The target is Mut7-C ubiquitin from Desulfallaceae.

Target sequence: MSSTGIFSVDVDLGVVLAKLVKAPGYQKPKITVSLTGPVTICHLVDYLGIPREYISFVTVNSEKKDWASSLGPGDKIILFPYITGG

Starting binder: MSAEEAEDVLRKYYNKRYDRRGLIRMLRRKGLSDAQIERFIRRFRRLAKEGDFEALYDLLLAV

Structure prediction before any mutation:
């Protein structure tokens, strides 16, 4: 259930997406992000400043989720990048 | 394989910590023959070089 208060989620960006993060202090492969709900995956990605075109798909708690999916306290989020070419 | 296992394989790959021997051992535990493993690894490498991680995820789940 979405929270209207402050909560934290864990985000696994990996080494590739971490370099694309515009938000200072979050430019590392695994981060914990404090959010004020309600928020979606789309909001989180925009907050971090990662261009959406670099993200192939997202899982939350080991379930593939769409961008409009709501986030909750303690969610484990993995952003899987597009990696084109060699 | 489970969603958690598939996530782990992909995370290791894009974090440059990919362990091919570990993947082969996992496929053997799942009952794949040496020939099936060879075909799987070839398909995996091709998709990974193309950067299609969603297709890789689906491939892994099919095991």
């Amino acid at each position: 259930m979405s929270s209207t208060g402050i909560f934290s989620v864990d985000v696994d960006l990996g080494v590739v997406l971490a370099k694309l993060v515009k938000a200072p202090g979050y430019q590392k492969p695994k981060i914990t992000v404090s959010l004020t709900g309600p928020v979606t995956i789309c909001h989180l990605v925009d907050y971090l400043g990662i261009p959406r075109e670099y993200i192939s798909f997202v899982t939350v708690n080991s379930e593939k989720k769409d961008w409009a999916s709501s986030l909750g306290p303690g969610d484990k989020i993995i952003l899987f990048p597009y990696i084109t070419g060699g | 394989m489970s969603a958690e296992e598939a996530e782990d394989v992909l995370r290791k790959y894009y974090n440059k910590r990919y362990d091919r021997r570990g993947l082969i051992r996992m496929l053997r535990r799942k009952g794949l023959s040496d020939a099936q493993i060879e075909r799987f690894i070839r398909r995996f490498r091709r998709l990974a070089k193309e950067g299609d991680f969603e297709a890789l995820y689906d491939l892994l789940l099919a095991v």

Every structure and effect described here comes from a computational prediction, not a measurement.

## Variant 1: positions 11 and 53

R11K/F53M comes out ahead of the starting design in the prediction and becomes the current lead. On binder helix 1, Lys11 keeps the arginine's salt bridge to target Asp12 and its contact with Ile78, although it sits near the like charge of target Lys30. On helix 4, Phe53 lay against target Pro81 and Ile83, whereas the flexible methionine settles on target Phe57. That repacking may be the gain, but the two replacements cannot be separated.

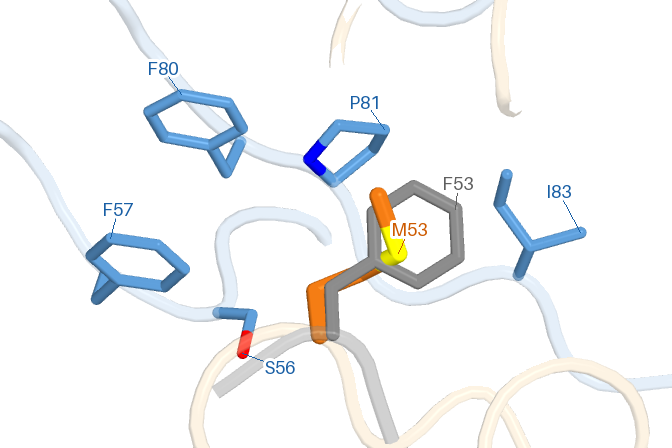
F53M, with the old side chain gray, the new one orange, and target Phe57, Pro81 and Ile83 among the residues in blue. Here and below, any dashes link polar atoms that lie close in one sampled model; a bond that most other predictions lack is treated as absent in the text.

## Variant 2: positions 3, 14 and 15

The predicted effect of A3Y/Y14T/N15S is negative. In the current lead's first helix, Ala3 rests on target Ser62, Tyr14 covers target Gly14, Phe80, Pro81 and Ile83, and Asn15 hydrogen-bonds to the backbone of target Val15. The variant cannot be placed reliably, but a threonine is unlikely to cover the nonpolar patch that the ring did.

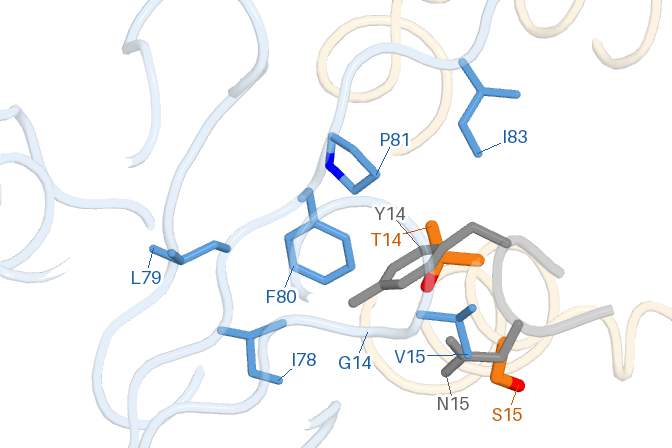
Y14T and N15S beside target Gly14, Val15, Phe80, Pro81 and Ile83.

## Variant 3: positions 4 and 53

E4D/M53G is expected to reduce affinity. Binder Glu4 only grazes target Ser62, while Met53 lies on target Phe57. No dependable binding mode emerges. Glycine is the likelier culprit, since it removes the side chain and tends to loosen a helix.

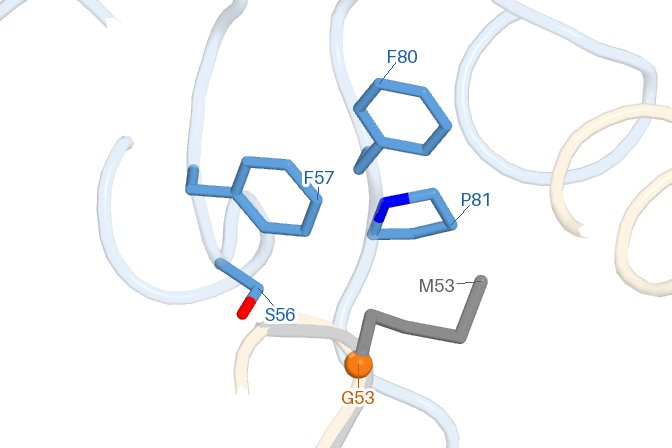
M53G near target Ser56, Phe57, Phe80 and Pro81.

## Variant 4: four charged residues

E7G/K11I/E54W/D58Y falls far behind in the prediction. In the current lead, Glu7 hydrogen-bonds to target Thr59 and Ser62, Lys11 pairs with target Asp12, and Glu54 and Asp58 both pair with target Lys64. The new contacts are uncertain, but none of these side chains can form a salt bridge, and losing so much polar pairing probably explains the drop.

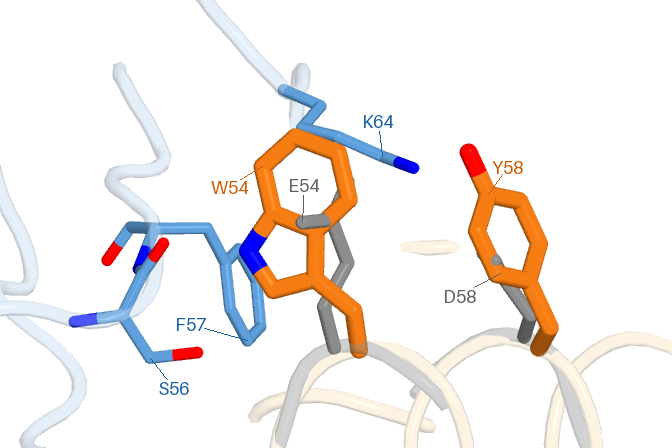
E54W and D58Y, laid onto the earlier design's pose, beside target Phe57 and Lys64.

## Variant 5: positions 18, 35, 53 and 57

Y18F/A35R/M53A/Y57F is expected to enhance affinity, and all four replacements pass into the current lead. Binder Ala53 retains the contact with target Phe57 and adds Ile83. Without its hydroxyl, the binder's ring at 57 reaches target Thr59 as well as Phe57 and Lys64. Binder positions 18 and 35 have no lasting contacts in either form.

Helix 1 adjusts too: Tyr14 gains a hydrogen bond to the backbone of target Pro81 and leaves target Gly14, Lys11 leaves target Ile78, and Asn15 loses its bond to target Val15. A snugger fit of helix 4 is a plausible reading, though no single replacement can be credited.

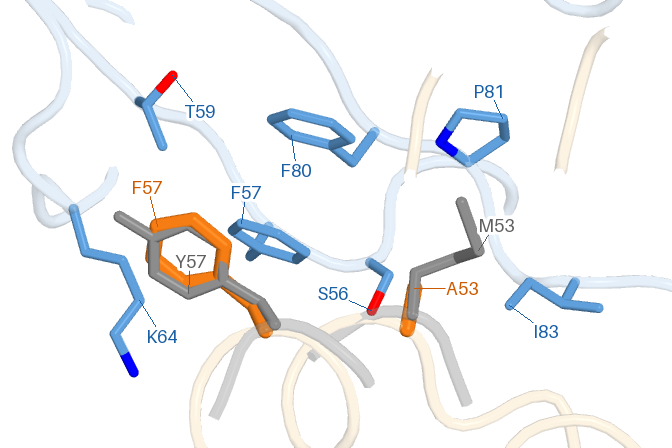
Y57F and M53A with target Phe57, Thr59, Lys64 and Ile83.

## Variant 6: positions 17, 38 and 48

R17D/E38R/A48R comes out behind in the prediction. Both charge reversals fall on binder residues that do not consistently engage the target, and residue 48 merely brushes target Ile83 as either alanine or arginine. The contacts do not explain the loss.

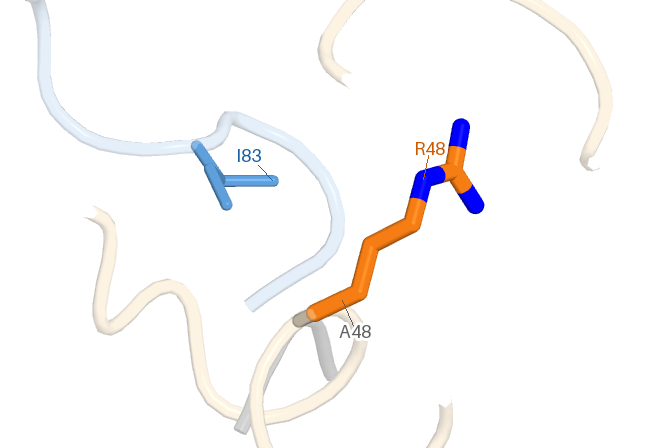
A48R next to target Ile83.

## Variant 7: positions 3, 10, 14 and 58

For A3T/L10Y/Y14M/D58E, the predicted effect is strongly negative. The current lead has Ala3 on target Ser62, Leu10 on target Phe57 and Phe80, Tyr14 bonded to the backbone of target Pro81, and Asp58 paired with target Lys64. The variant's placement is unreliable, but tyrosine may crowd the leucine's site, and methionine cannot supply Tyr14's hydrogen bond.

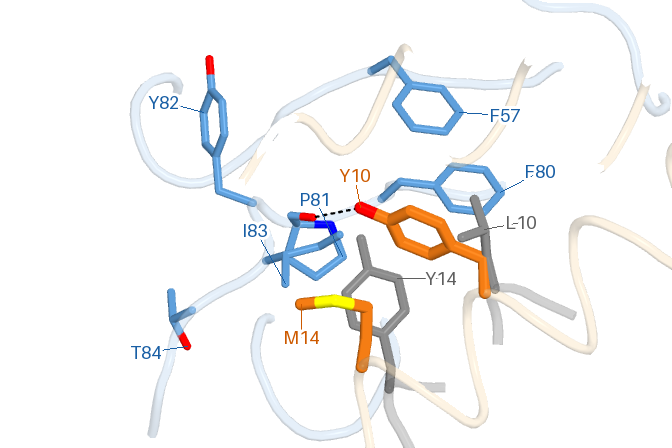
Y14M and L10Y with target Phe57, Phe80, Pro81 and Ile83.

## Variant 8: positions 4, 14 and 57

The prediction puts E4S/Y14F/F57Y behind the current lead. Binder Phe14 covers target Phe80, Pro81 and Ile83 but lacks the hydroxyl for the backbone bond. Binder Tyr57 keeps target Phe57 while giving up Thr59 and Lys64. Either loss could matter, and the return of binder Lys11 to target Ile78 evidently does not compensate. Binder residue 4 still only skims target Ser62.

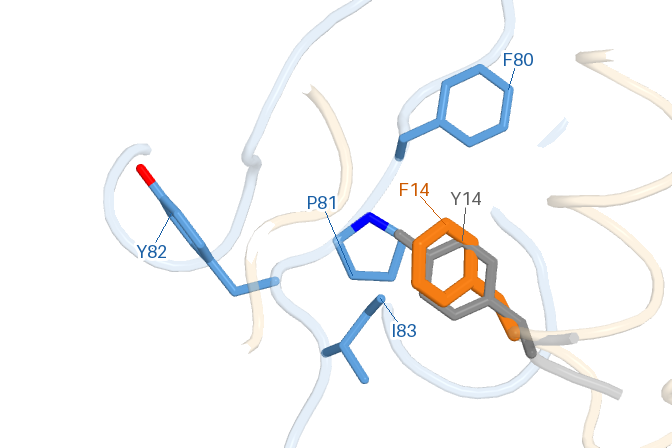
Y14F against target Phe80, Pro81, Tyr82 and Ile83.

## Variant 9: positions 13, 26 and 48

Y13L/M26A/A48R has a positive predicted effect and becomes the current lead. Binder Leu13 touches target Ile83 more lightly than the tyrosine did, residue 26 on helix 2 stays out of the interface, and Arg48 on helix 3 grazes target Gly86 as well as Ile83. These contacts offer little explanation. A48R was also in the unfavorable sixth variant, so its own contribution is unclear.

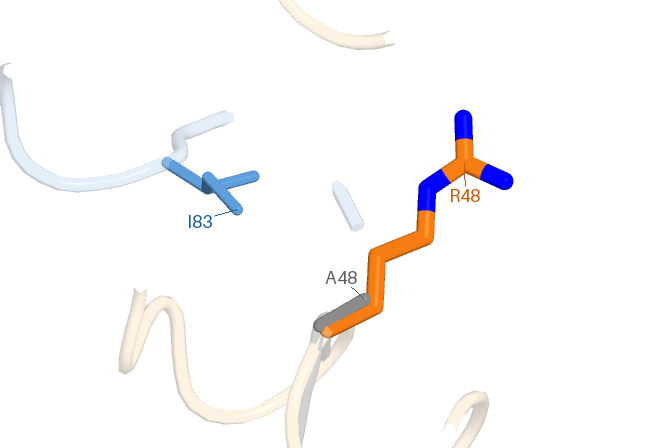
A48R alongside target Ile83.

## Variant 10: positions 11, 13, 16 and 57

K11R/L13Y/K16G/F57Y is expected to reduce affinity sharply. Binder Arg11 keeps the salt bridge to target Asp12 but approaches target Lys30, and Tyr13 settles back on target Ile83. Binder Tyr57 loses target Thr59, and Ala3 comes off target Ser62. The setback with tyrosine at 57 echoes the eighth variant, although glycine at 16 could also loosen a binder loop that lies outside the interface.

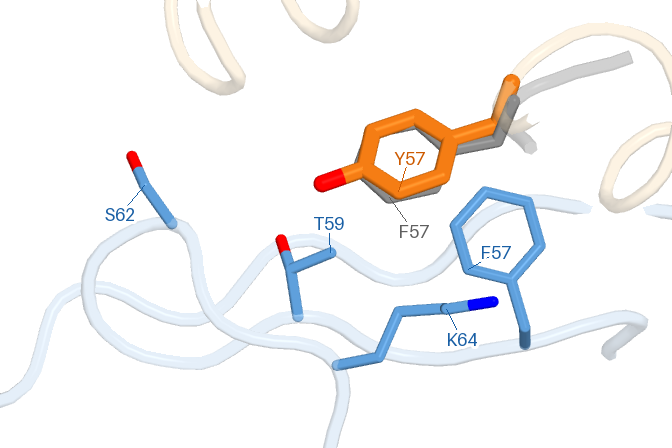
F57Y near target Phe57, Thr59, Ser62 and Lys64.

## Variant 11: positions 4, 7 and 53

A large negative effect is predicted for E4P/E7K/A53L, with no trustworthy binding mode. Binder Glu7 normally bonds to target Thr59 and Ser62 while lying across Ile78 and Phe80, and lysine cannot accept hydrogen bonds as a carboxylate does. Proline may disturb helix 1 where Glu4 meets target Ser62, and leucine may fit poorly where Ala53 meets target Phe57 and Ile83.

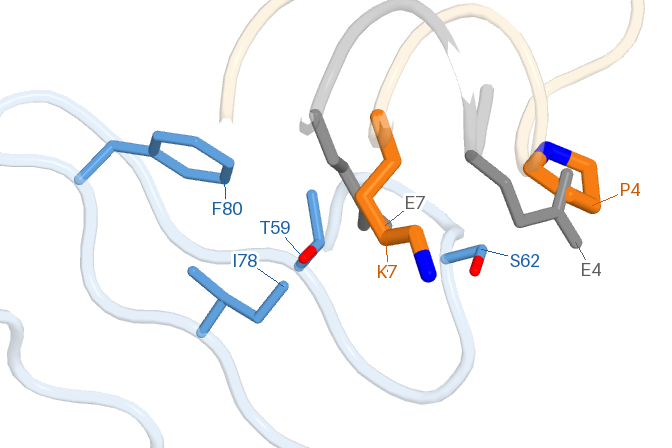
E7K and E4P with target Thr59, Ser62, Ile78 and Phe80.

## Variant 12: positions 4, 11 and 53

E4Q/K11N/A53N ends up far behind in the prediction, and its contacts cannot be assigned. Glutamine seems a mild change beside target Ser62. More likely costs are the loss of binder Lys11's charge opposite target Asp12 and a polar amide where Ala53 faces the nonpolar target residues Phe57 and Ile83.

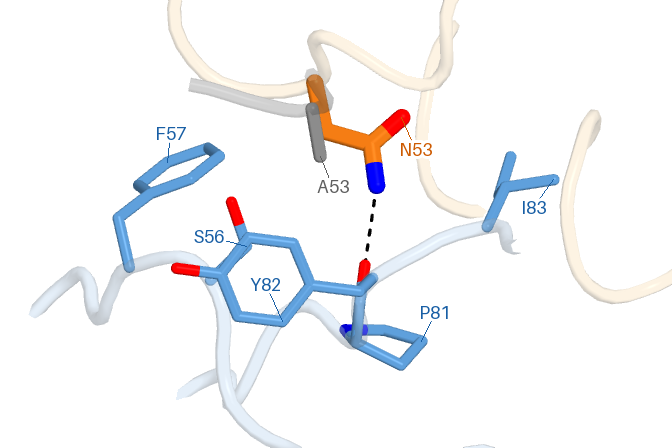
A53N beside target Phe57, Pro81 and Ile83.

## Variant 13: positions 3 and 54

With A3D/E54Y, predicted affinity drops steeply. Binder Ala3 sits against target Ser62, while Glu54 lies along target Phe57 and Lys64 and forms a salt bridge with the latter. The new arrangement is uncertain, but either a charge at the close Ala3 contact or the loss of that salt bridge could be responsible.

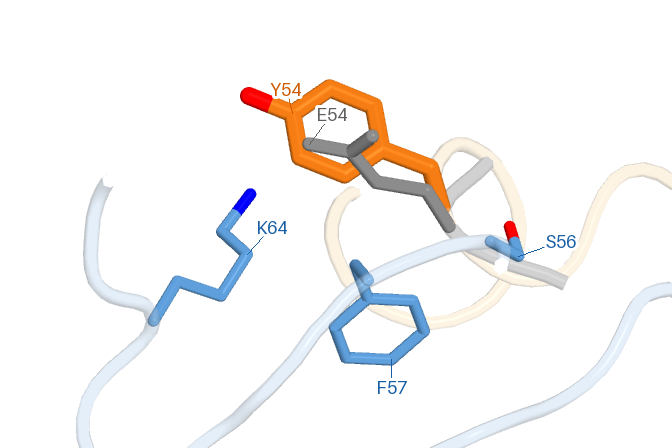
E54Y near target Ser56, Phe57 and Lys64.

## Variant 14: positions 49, 54, 57 and 58

K49E/E54M/F57M/D58G is expected to reduce affinity greatly and yields no convincing placement. Binder Lys49 hardly reaches target Gly86, so helix 4 is the more probable cause. It loses both acids that pair with target Lys64, along with the ring that spans target Phe57, Thr59 and Lys64.

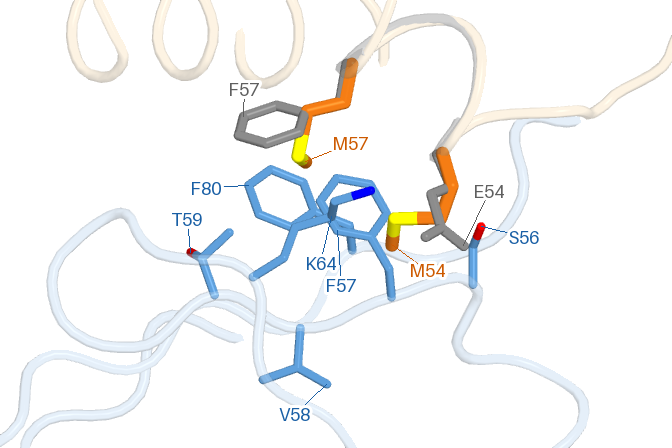
E54M and F57M, superposed on the earlier design's pose, with target Phe57, Thr59 and Lys64.

## Variant 15: positions 17 and 62

R17D/A62S comes out about level in the prediction and is not carried forward. Neither binder position, 17 in a loop or 62 at the end of helix 4, holds a contact with the target before or after, which fits a neutral result.

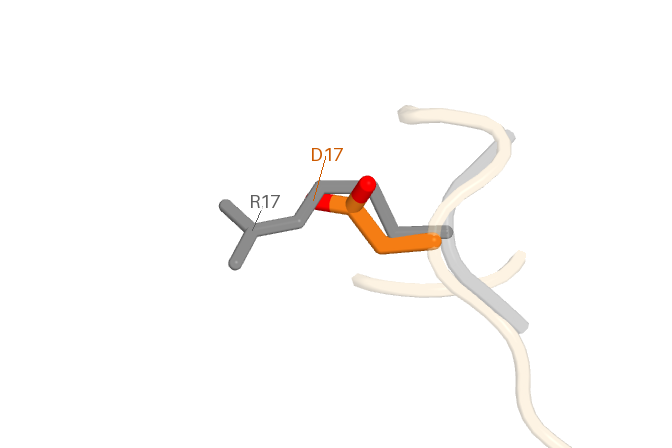
R17D, with no target residue close enough to draw.

## Variant 16: positions 4, 7, 13 and 49

The predicted effect of E4D/E7T/L13R/K49A is heavily negative. Binder Thr7 loses the glutamate's hydrogen bonds to target Thr59 and Ser62 and only brushes Ser62, Ile78 and Phe80, presumably because it is too short. Binder Asp4 picks up a bond to target Ser62, apparently without making up the difference. Binder Arg13 and Ala49 also lose faint contacts with target Ile83 and Gly86, respectively, and Lys11 moves near target Lys30.

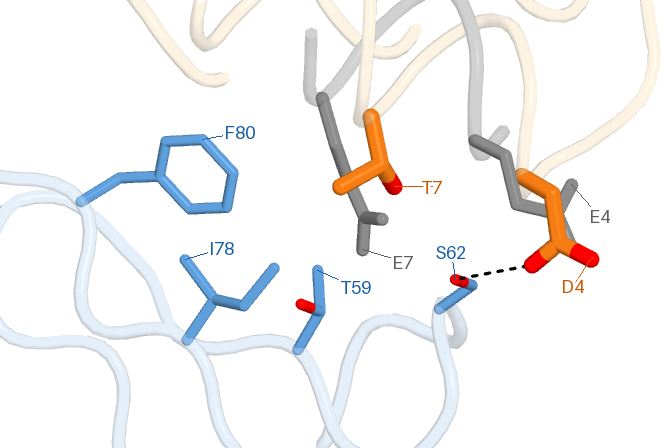
E7T and E4D beside target Thr59, Ser62, Ile78 and Phe80.

## Variant 17: positions 15, 51 and 53

N15W/G51L/A53N trails the current lead by a wide margin in the prediction. In the loop before helix 4, binder Gly51 makes a backbone-to-backbone hydrogen bond with target Ile83; leucine loses it and just grazes target Tyr82. Binder Asn53 trades nonpolar packing for a bond to the backbone of target Pro81, while Tyr14 loses its own bond there and shifts from target Ile83 to Thr84.

Binder Trp15 replaces a slight contact at target Val15 with packing on Asp12, Leu13 and Gly14 and a bond to the Leu13 backbone. The disruption around target Pro81 and Ile83 seems to outweigh these additions.

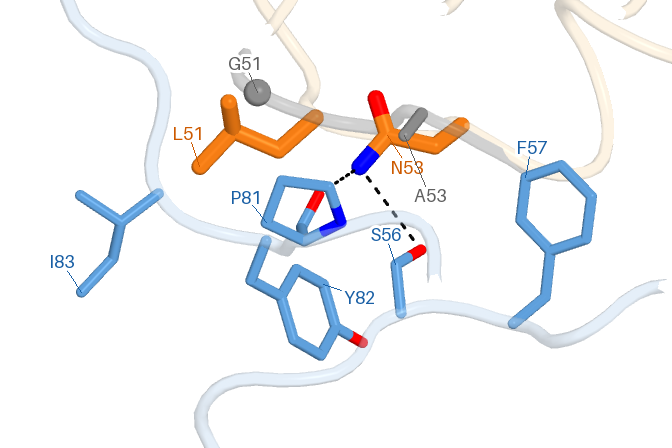
A53N and G51L with target Phe57, Pro81, Tyr82 and Ile83.

## Variant 18: positions 16 and 17

K16I/R17D is predicted to weaken binding substantially. Neither binder loop residue engages the target steadily in either form, so the contacts give no reason. R17D was part of the neutral fifteenth variant, which points toward K16I or the combination, perhaps through the loop's conformation.

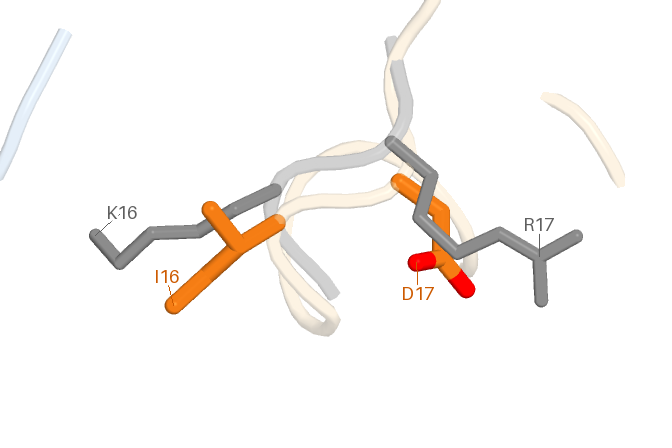
K16I and R17D, with no target residue near enough to show.

## Variant 19: positions 48 and 57

R48K/F57A lands far behind in the prediction. Binder Lys48 preserves the arginine's charge and its glancing contacts with target Ile83 and Gly86. Binder Ala57 still meets target Phe57 but no longer reaches Thr59 or Lys64, making the missing ring the likelier cause.

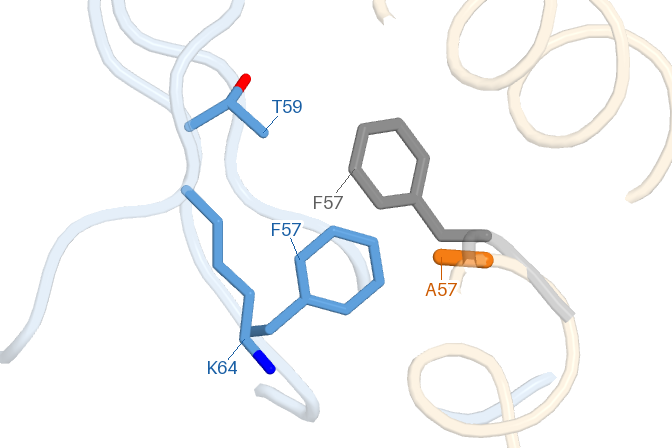
F57A opposite target Phe57, Thr59 and Lys64.

## The final design

The best design is the ninth variant, far ahead of the start in the prediction and with a confidently modelled interface. It carries R11K/Y13L/Y18F/M26A/A35R/A48R/F53A/Y57F.

Final binder: MSAEEAEDVLKKLYNKRFDRRGLIRALRRKGLSDRQIERFIRRFRRLRKEGDAEALFDLLLAV

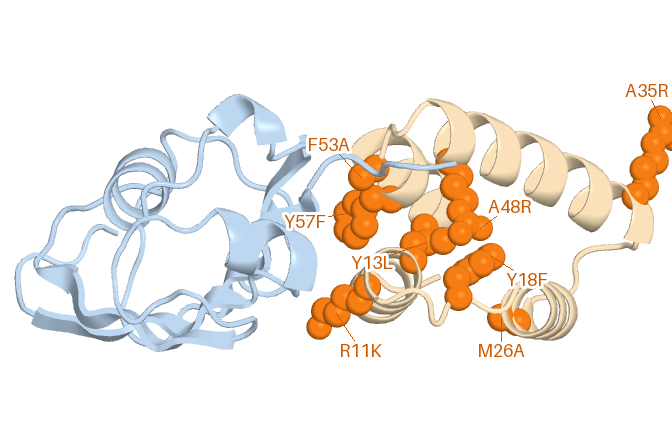
The final complex, with the target pale blue, the binder pale orange and side chains that differ from the start as orange spheres.

## What this target wants

The predictions favor a binder whose helices 1 and 4 cover target Phe57, Phe80, Pro81 and Ile83, with polar anchors around that patch. Because replacements always came in groups, preferences at single positions remain inferences.

On helix 1, the favored pattern is a small residue at 3, glutamate at 7 for target Thr59 and Ser62, leucine at 10 for the target's two phenylalanines, and lysine at 11 for target Asp12. Tyrosine at 14 supplies both a ring for packing and a hydroxyl for the backbone of target Pro81.

Further along the binder, the predictions favor glycine at 51 for the backbone bond to target Ile83, a compact nonpolar alanine at 53, phenylalanine at 57, and acids at 54 and 58 around target Lys64. They argue against shortening Glu7 or reversing its charge, removing the salt bridges, putting glycine, leucine or asparagine at 53, and removing or hydroxylating the ring at 57. Even the loop around binder Lys16, outside the interface, appears best changed with caution.